# A nanobody against translation initiation factor 2 subunit beta

The target is the beta subunit of translation initiation factor 2 from a Nanoarchaeota archaeon, or possibly one domain of it.

Target sequence: MQSYDELLKRGMAQVPEKTKADDRFEVPKAHVMRAGLKTIVTNFNEIVTALRRKPDHLLKFLLKELATKYEWSGNQLIFQGKFPPELIDKKIDLYVKTYVVCPECKKPDSKIIREGIHSFLKCEACGAKHVISKV

The binder is a nanobody (VHH) of 114 residues, numbered sequentially along the chain.

Starting sequence: QVQLVESGGGLVQVGGSLRLSCVVSGSDDDFSFLGWYRQAPGKRREMVADIDDDGDPVYAGSVKGRFTISRDNAKKTSYLQMNNVKPEDTGVYYCRLLSDYIYWGQGTQVTVSS

Predicted starting complex, target first:
Amino acid sequence: MQSYDELLKRGMAQVPEKTKADDRFEVPKAHVMRAGLKTIVTNFNEIVTALRRKPDHLLKFLLKELATKYEWSGNQLIFQGKFPPELIDKKIDLYVKTYVVCPECKKPDSKIIREGIHSFLKCEACGAKHVISKV
Amino acid sequence: QVQLVESGGGLVQVGGSLRLSCVVSGSDDDFSFLGWYRQAPGKRREMVADIDDDGDPVYAGSVKGRFTISRDNAKKTSYLQMNNVKPEDTGVYYCRLLSDYIYWGQGTQVTVSS
Repeated sequence: MQSYDELLKRGMAQVPEKTKADDRFEVPKAHVMRAGLKTIVTNFNEIVTALRRKPDHLLKFLLKELATKYEWSGNQLIFQGKFPPELIDKKIDLYVKTYVVCPECKKPDSKIIREGIHSFLKCEACGAKHVISKV
Repeated sequence: QVQLVESGGGLVQVGGSLRLSCVVSGSDDDFSFLGWYRQAPGKRREMVADIDDDGDPVYAGSVKGRFTISRDNAKKTSYLQMNNVKPEDTGVYYCRLLSDYIYWGQGTQVTVSS
């Protein structure tokens, strides 16, 4: 009865959950800082958690899309080069469209499964299964 | 569950060579990155080298041309070949796996002496 109110009061409103008007799926914006010729993403782990995907999968996608190299300092992901936050957000949105949102029902309730050499996006809401490329 | 066991650390003379190994058990290798990081006293833990499942390496500028990272996927092992070592290479070297989570080894000491 009171679990929803407790979640809101304890700040769990920032934890992504399943979609619907009451459980909206929202893609966090990248929190970006500049360090000289490098770009620091301070909330990479929050983004991974919100998308319910593996950190290595998202990282490999971003490295290819930005055509850059990376390093870690603590929990901060660092890219070589100057990348504006809007570009990083655009690439994350592309990742979501390609690897998270079901192309049939448009819901994010999905997982990536491997069968042999092929990967699929399996929608747990509508049951659709789509071939996806490896990153 | 996932365990990373490092070996090969020790004392090495300036200009010498050392090879570190990291054996990974319990890992899911899908899209994983195996890396080596180091921490000198009073400094942040910093990336030394990292290699993805396709074998594409990246290196910190301070070690490029001297260190080589490699992996043997059949043995689930990452290697760091350290050549022409310098005093600034002294530190605790950590193996790291990035997969479904970030996993760290216990660290192995490398000490470069003259």

The site on the target combines a helix (P55, D56, L59, K60, L63), a strand (Y70, E71, W72) and the loop residues K54 and K69. All structures and binding effects described here are computed rather than measured. Each variant makes one replacement in the template, meaning the best design so far, and is compared with it.

## F to E at position 33

Per the model, F to E at position 33 probably lowers affinity for the target by a large margin. The binder's F33, in CDR1, rests against target D56, L59, K60, L63 and Y70, bridging helix and strand. With glutamate, no reliable complex is predicted. A likely reason is that a carboxylate gives up water to sit beside leucines, while also bringing negative charge toward target D56. The template keeps F33.

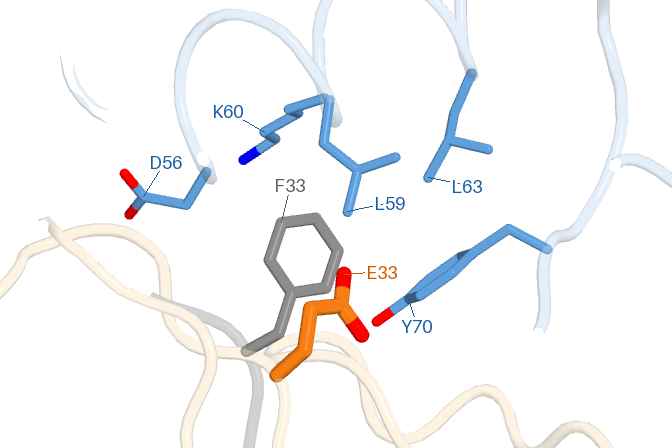
F to E at binder position 33, with the old side chain in gray, the new one in orange, and target D56, L59, K60, L63 and Y70 in blue. Here and below, any dashes link polar atoms that lie close in one sampled model; the text follows the consensus of the predictions, so the two can differ.

## Y to F at position 101

With Y to F at position 101, the predicted association with the target seems to hold. Either ring at this CDR3 position only grazes target P55, so the hydroxyl appears to contribute little. Elsewhere, binder D30 gains contact with target R114, binder Y37 loses contact with target W72, and binder D29 comes near the like-charged target D56. These shifts may offset one another. The template keeps Y101.

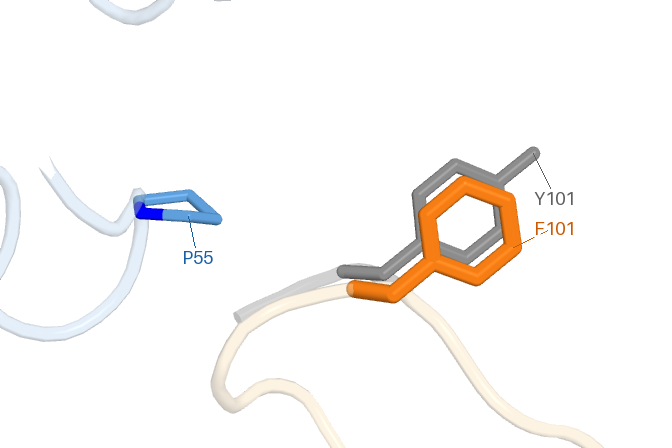
Y to F at binder position 101, beside target P55.

## D to G at position 28

For D to G at position 28, the computed change in binding is essentially nil. Neither residue makes a lasting contact with the target from this part of CDR1. Glycine removes a charge and frees the backbone, but the interface seems indifferent to both. The template keeps D28.

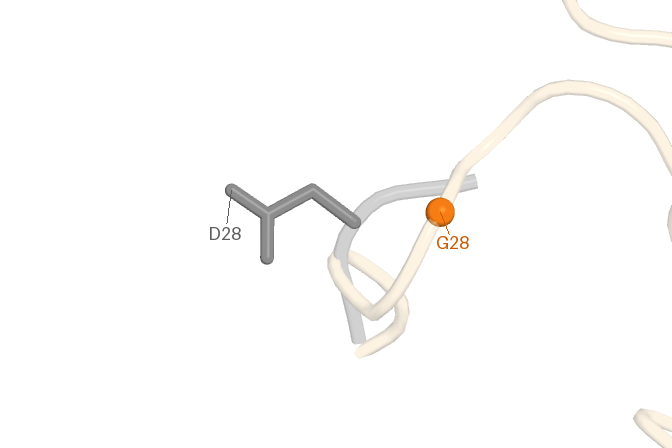
D to G at binder position 28, with the old binder overlaid on the new pose and no target residue near enough to draw.

## F to L at position 31

The next variant tries F to L at position 31, and binding to the target rises, per the model. Neither side chain at this CDR1 position has a steady partner on the target. Elsewhere, binder L98 gains contact with target W72, and binder D30 loses its salt bridge to target R114. A smaller hydrophobic residue may let the loop settle differently, although the contacts do not establish a cause. L31 enters the template.

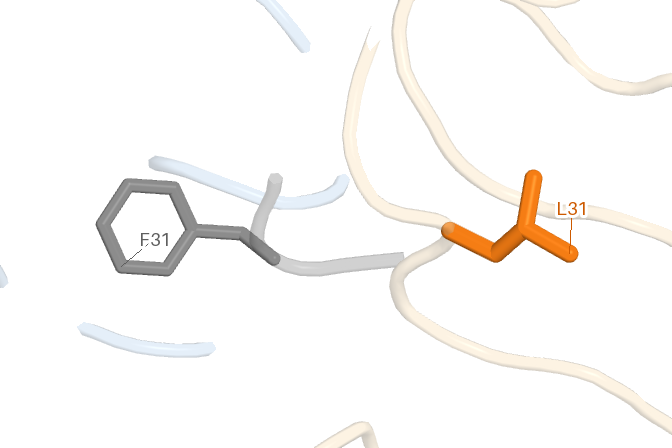
F to L at binder position 31, with the old binder overlaid on the new pose and no target residue within drawing range.

## F to W at position 33

The model indicates that F to W at position 33 probably weakens affinity greatly. The binder's phenylalanine lies among target D56, L59, K60, L63 and Y70, whereas tryptophan yields no dependable bound structure. Being aromatic is apparently not enough, and the larger indole may not fit between helix and strand. F33 stays.

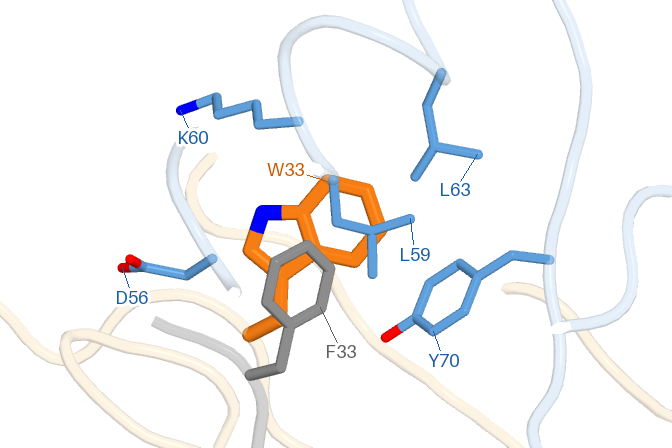
F to W at binder position 33, among target D56, L59, K60, L63 and Y70.

## F to L at position 33

With F to L at position 33, the modelled association seems to deteriorate sharply. The contacts of binder F33 with the target helix and Y70 again give way to an uncertain pose. Leucine is hydrophobic, but it is shorter and lacks a flat face. Taken with glutamate and tryptophan, it suggests that this patch needs the size and shape of a phenyl ring as well as its nonpolar surface. F33 stays.

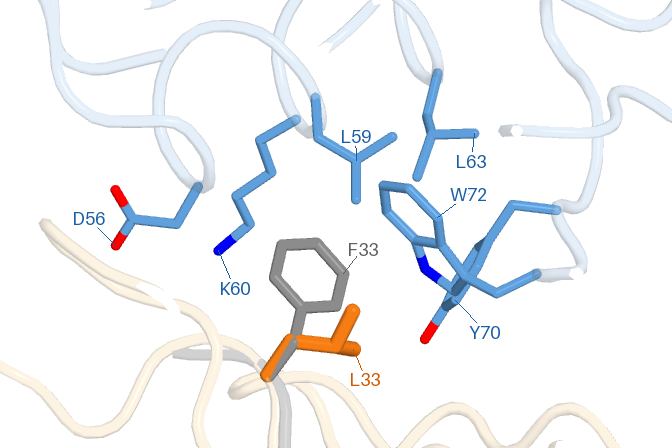
F to L at binder position 33, with the variant overlaid on the earlier pose near target D56, L59, K60, L63, Y70 and W72.

## S to N at position 99

For S to N at position 99, the predicted change in binding is an increase. Both residues at this CDR3 position form a backbone-to-backbone hydrogen bond with target D56, so no new contact explains the gain. Asparagine has different backbone preferences from serine and may better support the loop shape that presents this bond. N99 is carried forward.

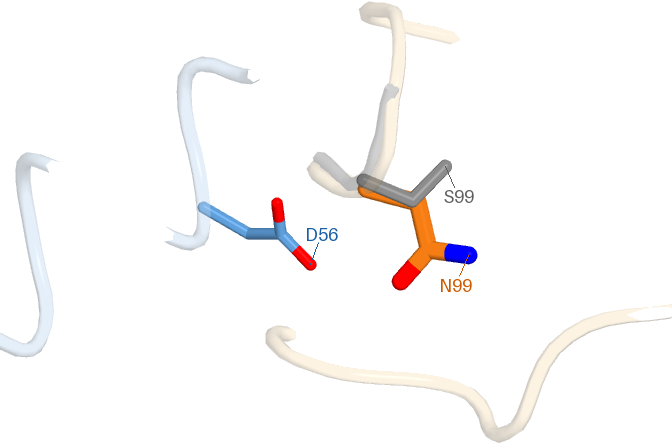
S to N at binder position 99, next to target D56.

## I to V at position 102

When I to V at position 102 is tried, modelled binding rises. The binder's I102, in CDR3, brushes target N45, while valine, one methylene smaller, has no persistent target contact. Across the interface, binder D54 regains a salt bridge to target K60 that the starting design also has. The benefit may therefore be indirect, arising from a small adjustment in how the nanobody sits. V102 joins the template.

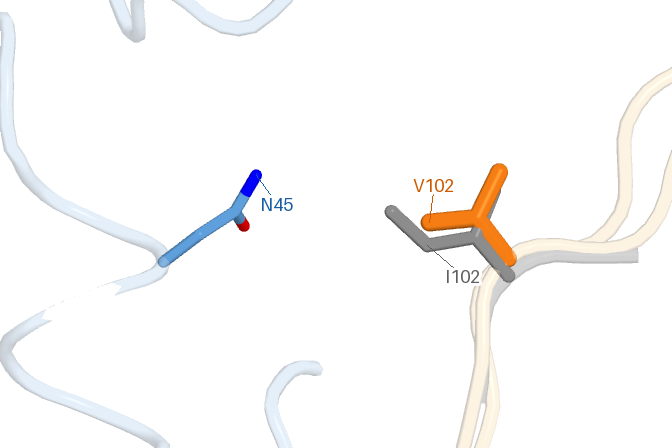
I to V at binder position 102, shown with target N45.

## D to S at position 52

Per the model, D to S at position 52 probably leaves affinity about where it is. Both small polar residues make only marginal contact with target Y70 from CDR2. Binder S32 gains a hydrogen bond to target K60 as binder D54 loses its salt bridge to that lysine, which may be a roughly even exchange. The charge at position 52 appears dispensable. The template keeps D52.

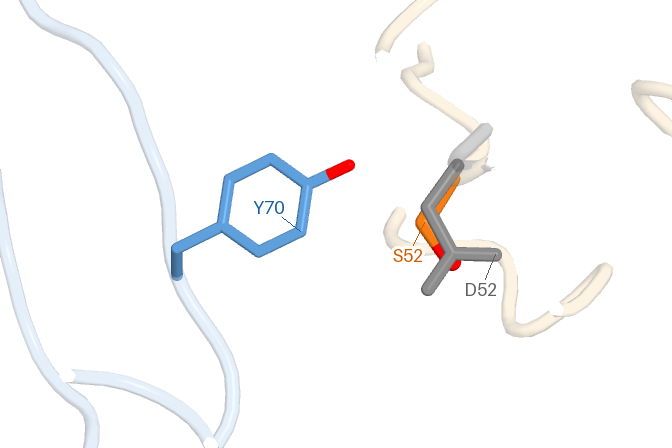
D to S at binder position 52, near target Y70.

## N to Q at position 99

With N to Q at position 99, the computed association seems to hold. The backbone hydrogen bond to target D56 persists, as it does with serine and asparagine. Both amides fare similarly, so any advantage over serine is unlikely to depend on exact side-chain length or on a conformation peculiar to asparagine. The template keeps N99.

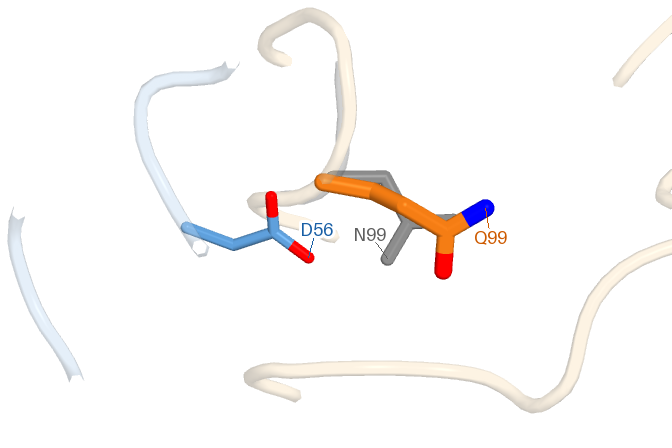
N to Q at binder position 99, next to target D56.

## D to W at position 100

For D to W at position 100, the predicted change in binding is a large decrease. The binder's D100, in CDR3, lies against target K54, and with tryptophan the model cannot place the binder with confidence. A small acid suits the neighborhood of a lysine, even without a salt bridge. Lost charge and added bulk could each be responsible, and this variant does not separate them. D100 stays.

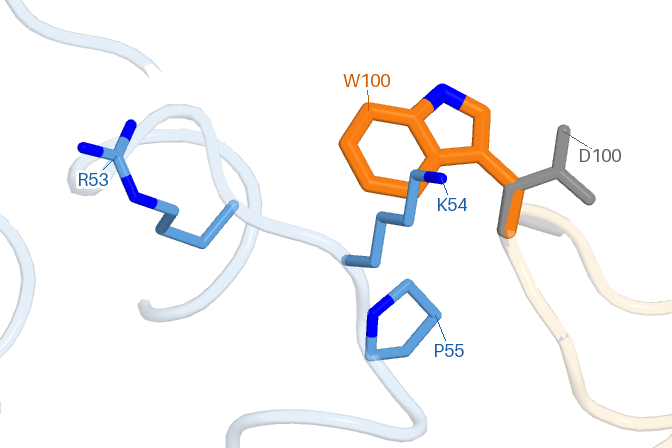
D to W at binder position 100, with the variant overlaid on the earlier pose near target R53, K54 and P55.

## L to I at position 98

This variant tries L to I at position 98, and binding drops steeply, per the model. In the template, L98 of CDR3 rests on target P55. Isoleucine touches target P55, D56 and Y70, so the added contacts do not account for the result. It branches closer to the backbone than leucine, which may strain the loop just before the hydrogen bond at binder position 99. Touching more of the target need not mean fitting it better. L98 stays.

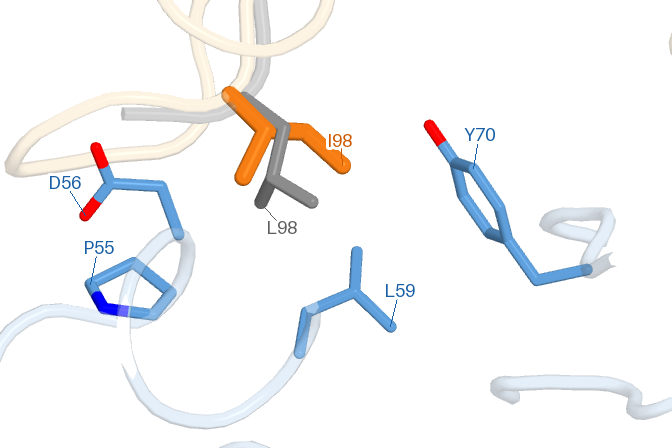
L to I at binder position 98, with the old binder overlaid on the new pose near target P55, D56, L59 and Y70.

## R to W at position 96

According to the model, R to W at position 96 probably reduces affinity severely. The binder's R96, at the base of CDR3, lies against target W72, and the tryptophan variant has no credible predicted pose. Arginine can lay its flat, positive guanidinium group on an indole ring in a cation–π interaction. A rigid, neutral tryptophan may lack both the reach and the charge needed here. R96 stays.

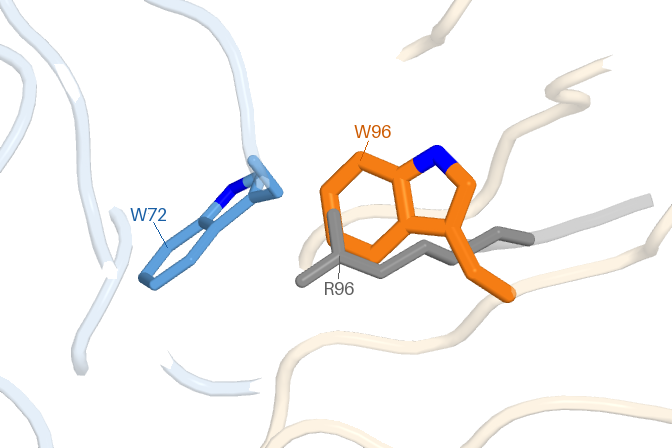
R to W at binder position 96, beside target W72.

## D to L at position 52

With D to L at position 52, the predicted association seems to deteriorate markedly. The binder's aspartate only skims target Y70, yet leucine leaves the complex without a trustworthy pose. Since serine is tolerated, lost charge is an unlikely explanation. More plausibly, a larger nonpolar side chain crowds the target or disturbs the CDR2 turn carrying binder D53 and D54. D52 stays.

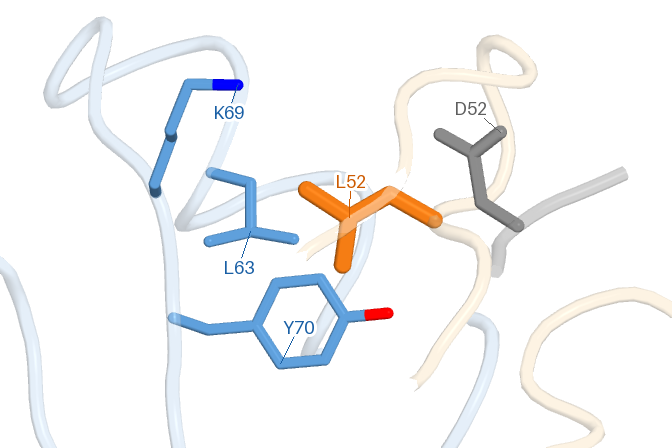
D to L at binder position 52, with the variant overlaid on the earlier pose near target L63, K69 and Y70.

## R to M at position 96

For R to M at position 96, the computed change in binding is a large decrease. Methionine still touches target W72. Binder V102 now meets that residue too, and binder Y37 forms a hydrogen bond to its backbone. However, binder V58 loses contact with target Y70, binder N99 loses its backbone bond to target D56, and binder D100 leaves target K54. The nanobody appears to shift toward the target's W72 at the expense of other contacts. Both neutral replacements fare poorly, suggesting that arginine's charged head helps set the pose. R96 stays.

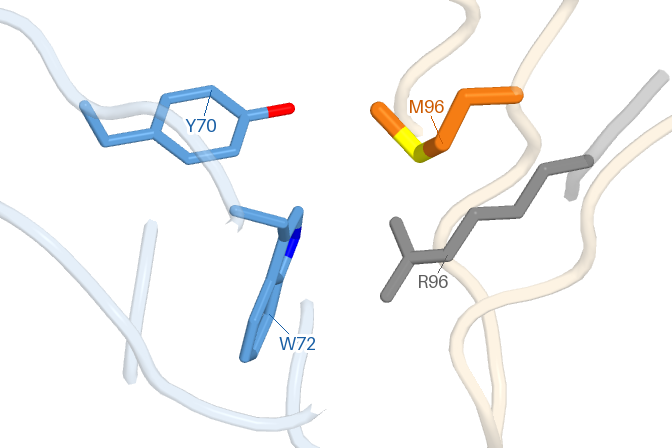
R to M at binder position 96, with target Y70 and W72.

## The resulting design

The best design carries F to L at position 31, S to N at position 99 and I to V at position 102. Its predicted binding is far better than that of the starting design, and its interface is modelled with confidence.

Final sequence: QVQLVESGGGLVQVGGSLRLSCVVSGSDDDLSFLGWYRQAPGKRREMVADIDDDGDPVYAGSVKGRFTISRDNAKKTSYLQMNNVKPEDTGVYYCRLLNDYVYWGQGTQVTVSS

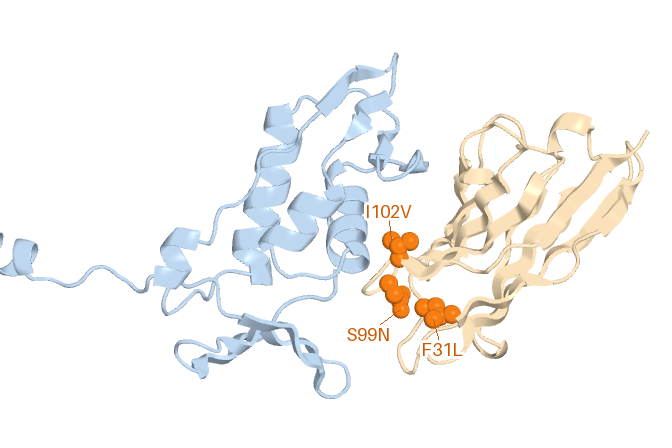
The final complex, with the target in pale blue, the binder in pale orange, and side chains that differ from the start as orange spheres.

## What this target wants from a binder

The predictions favor phenylalanine at binder position 33, covering target D56, L59, K60, L63 and Y70. In CDR3, they favor arginine at 96 against target W72, leucine at 98 against target P55, and aspartate at 100 beside target K54. Position 99 bonds to target D56 through its backbone and does best with an amide side chain.

Other modelled contacts surround these, although no replacement tests them directly. Binder D53 and D54 form salt bridges with target K60, and binder S32 and D50 form hydrogen bonds with target D56 and Y70, respectively. Along the target strand, binder V58 meets K69 and Y70, while the framework residues M47 and Y37 meet target E71 and W72.

The predictions argue against changing the ring at binder position 33, neutral hydrophobic residues at 96, isoleucine at 98 and tryptophan at 100. Position 52 is best kept small and polar. The computed gains come instead from modest changes that add no direct contact: the amide at 99 and smaller hydrophobic residues at 31 and 102.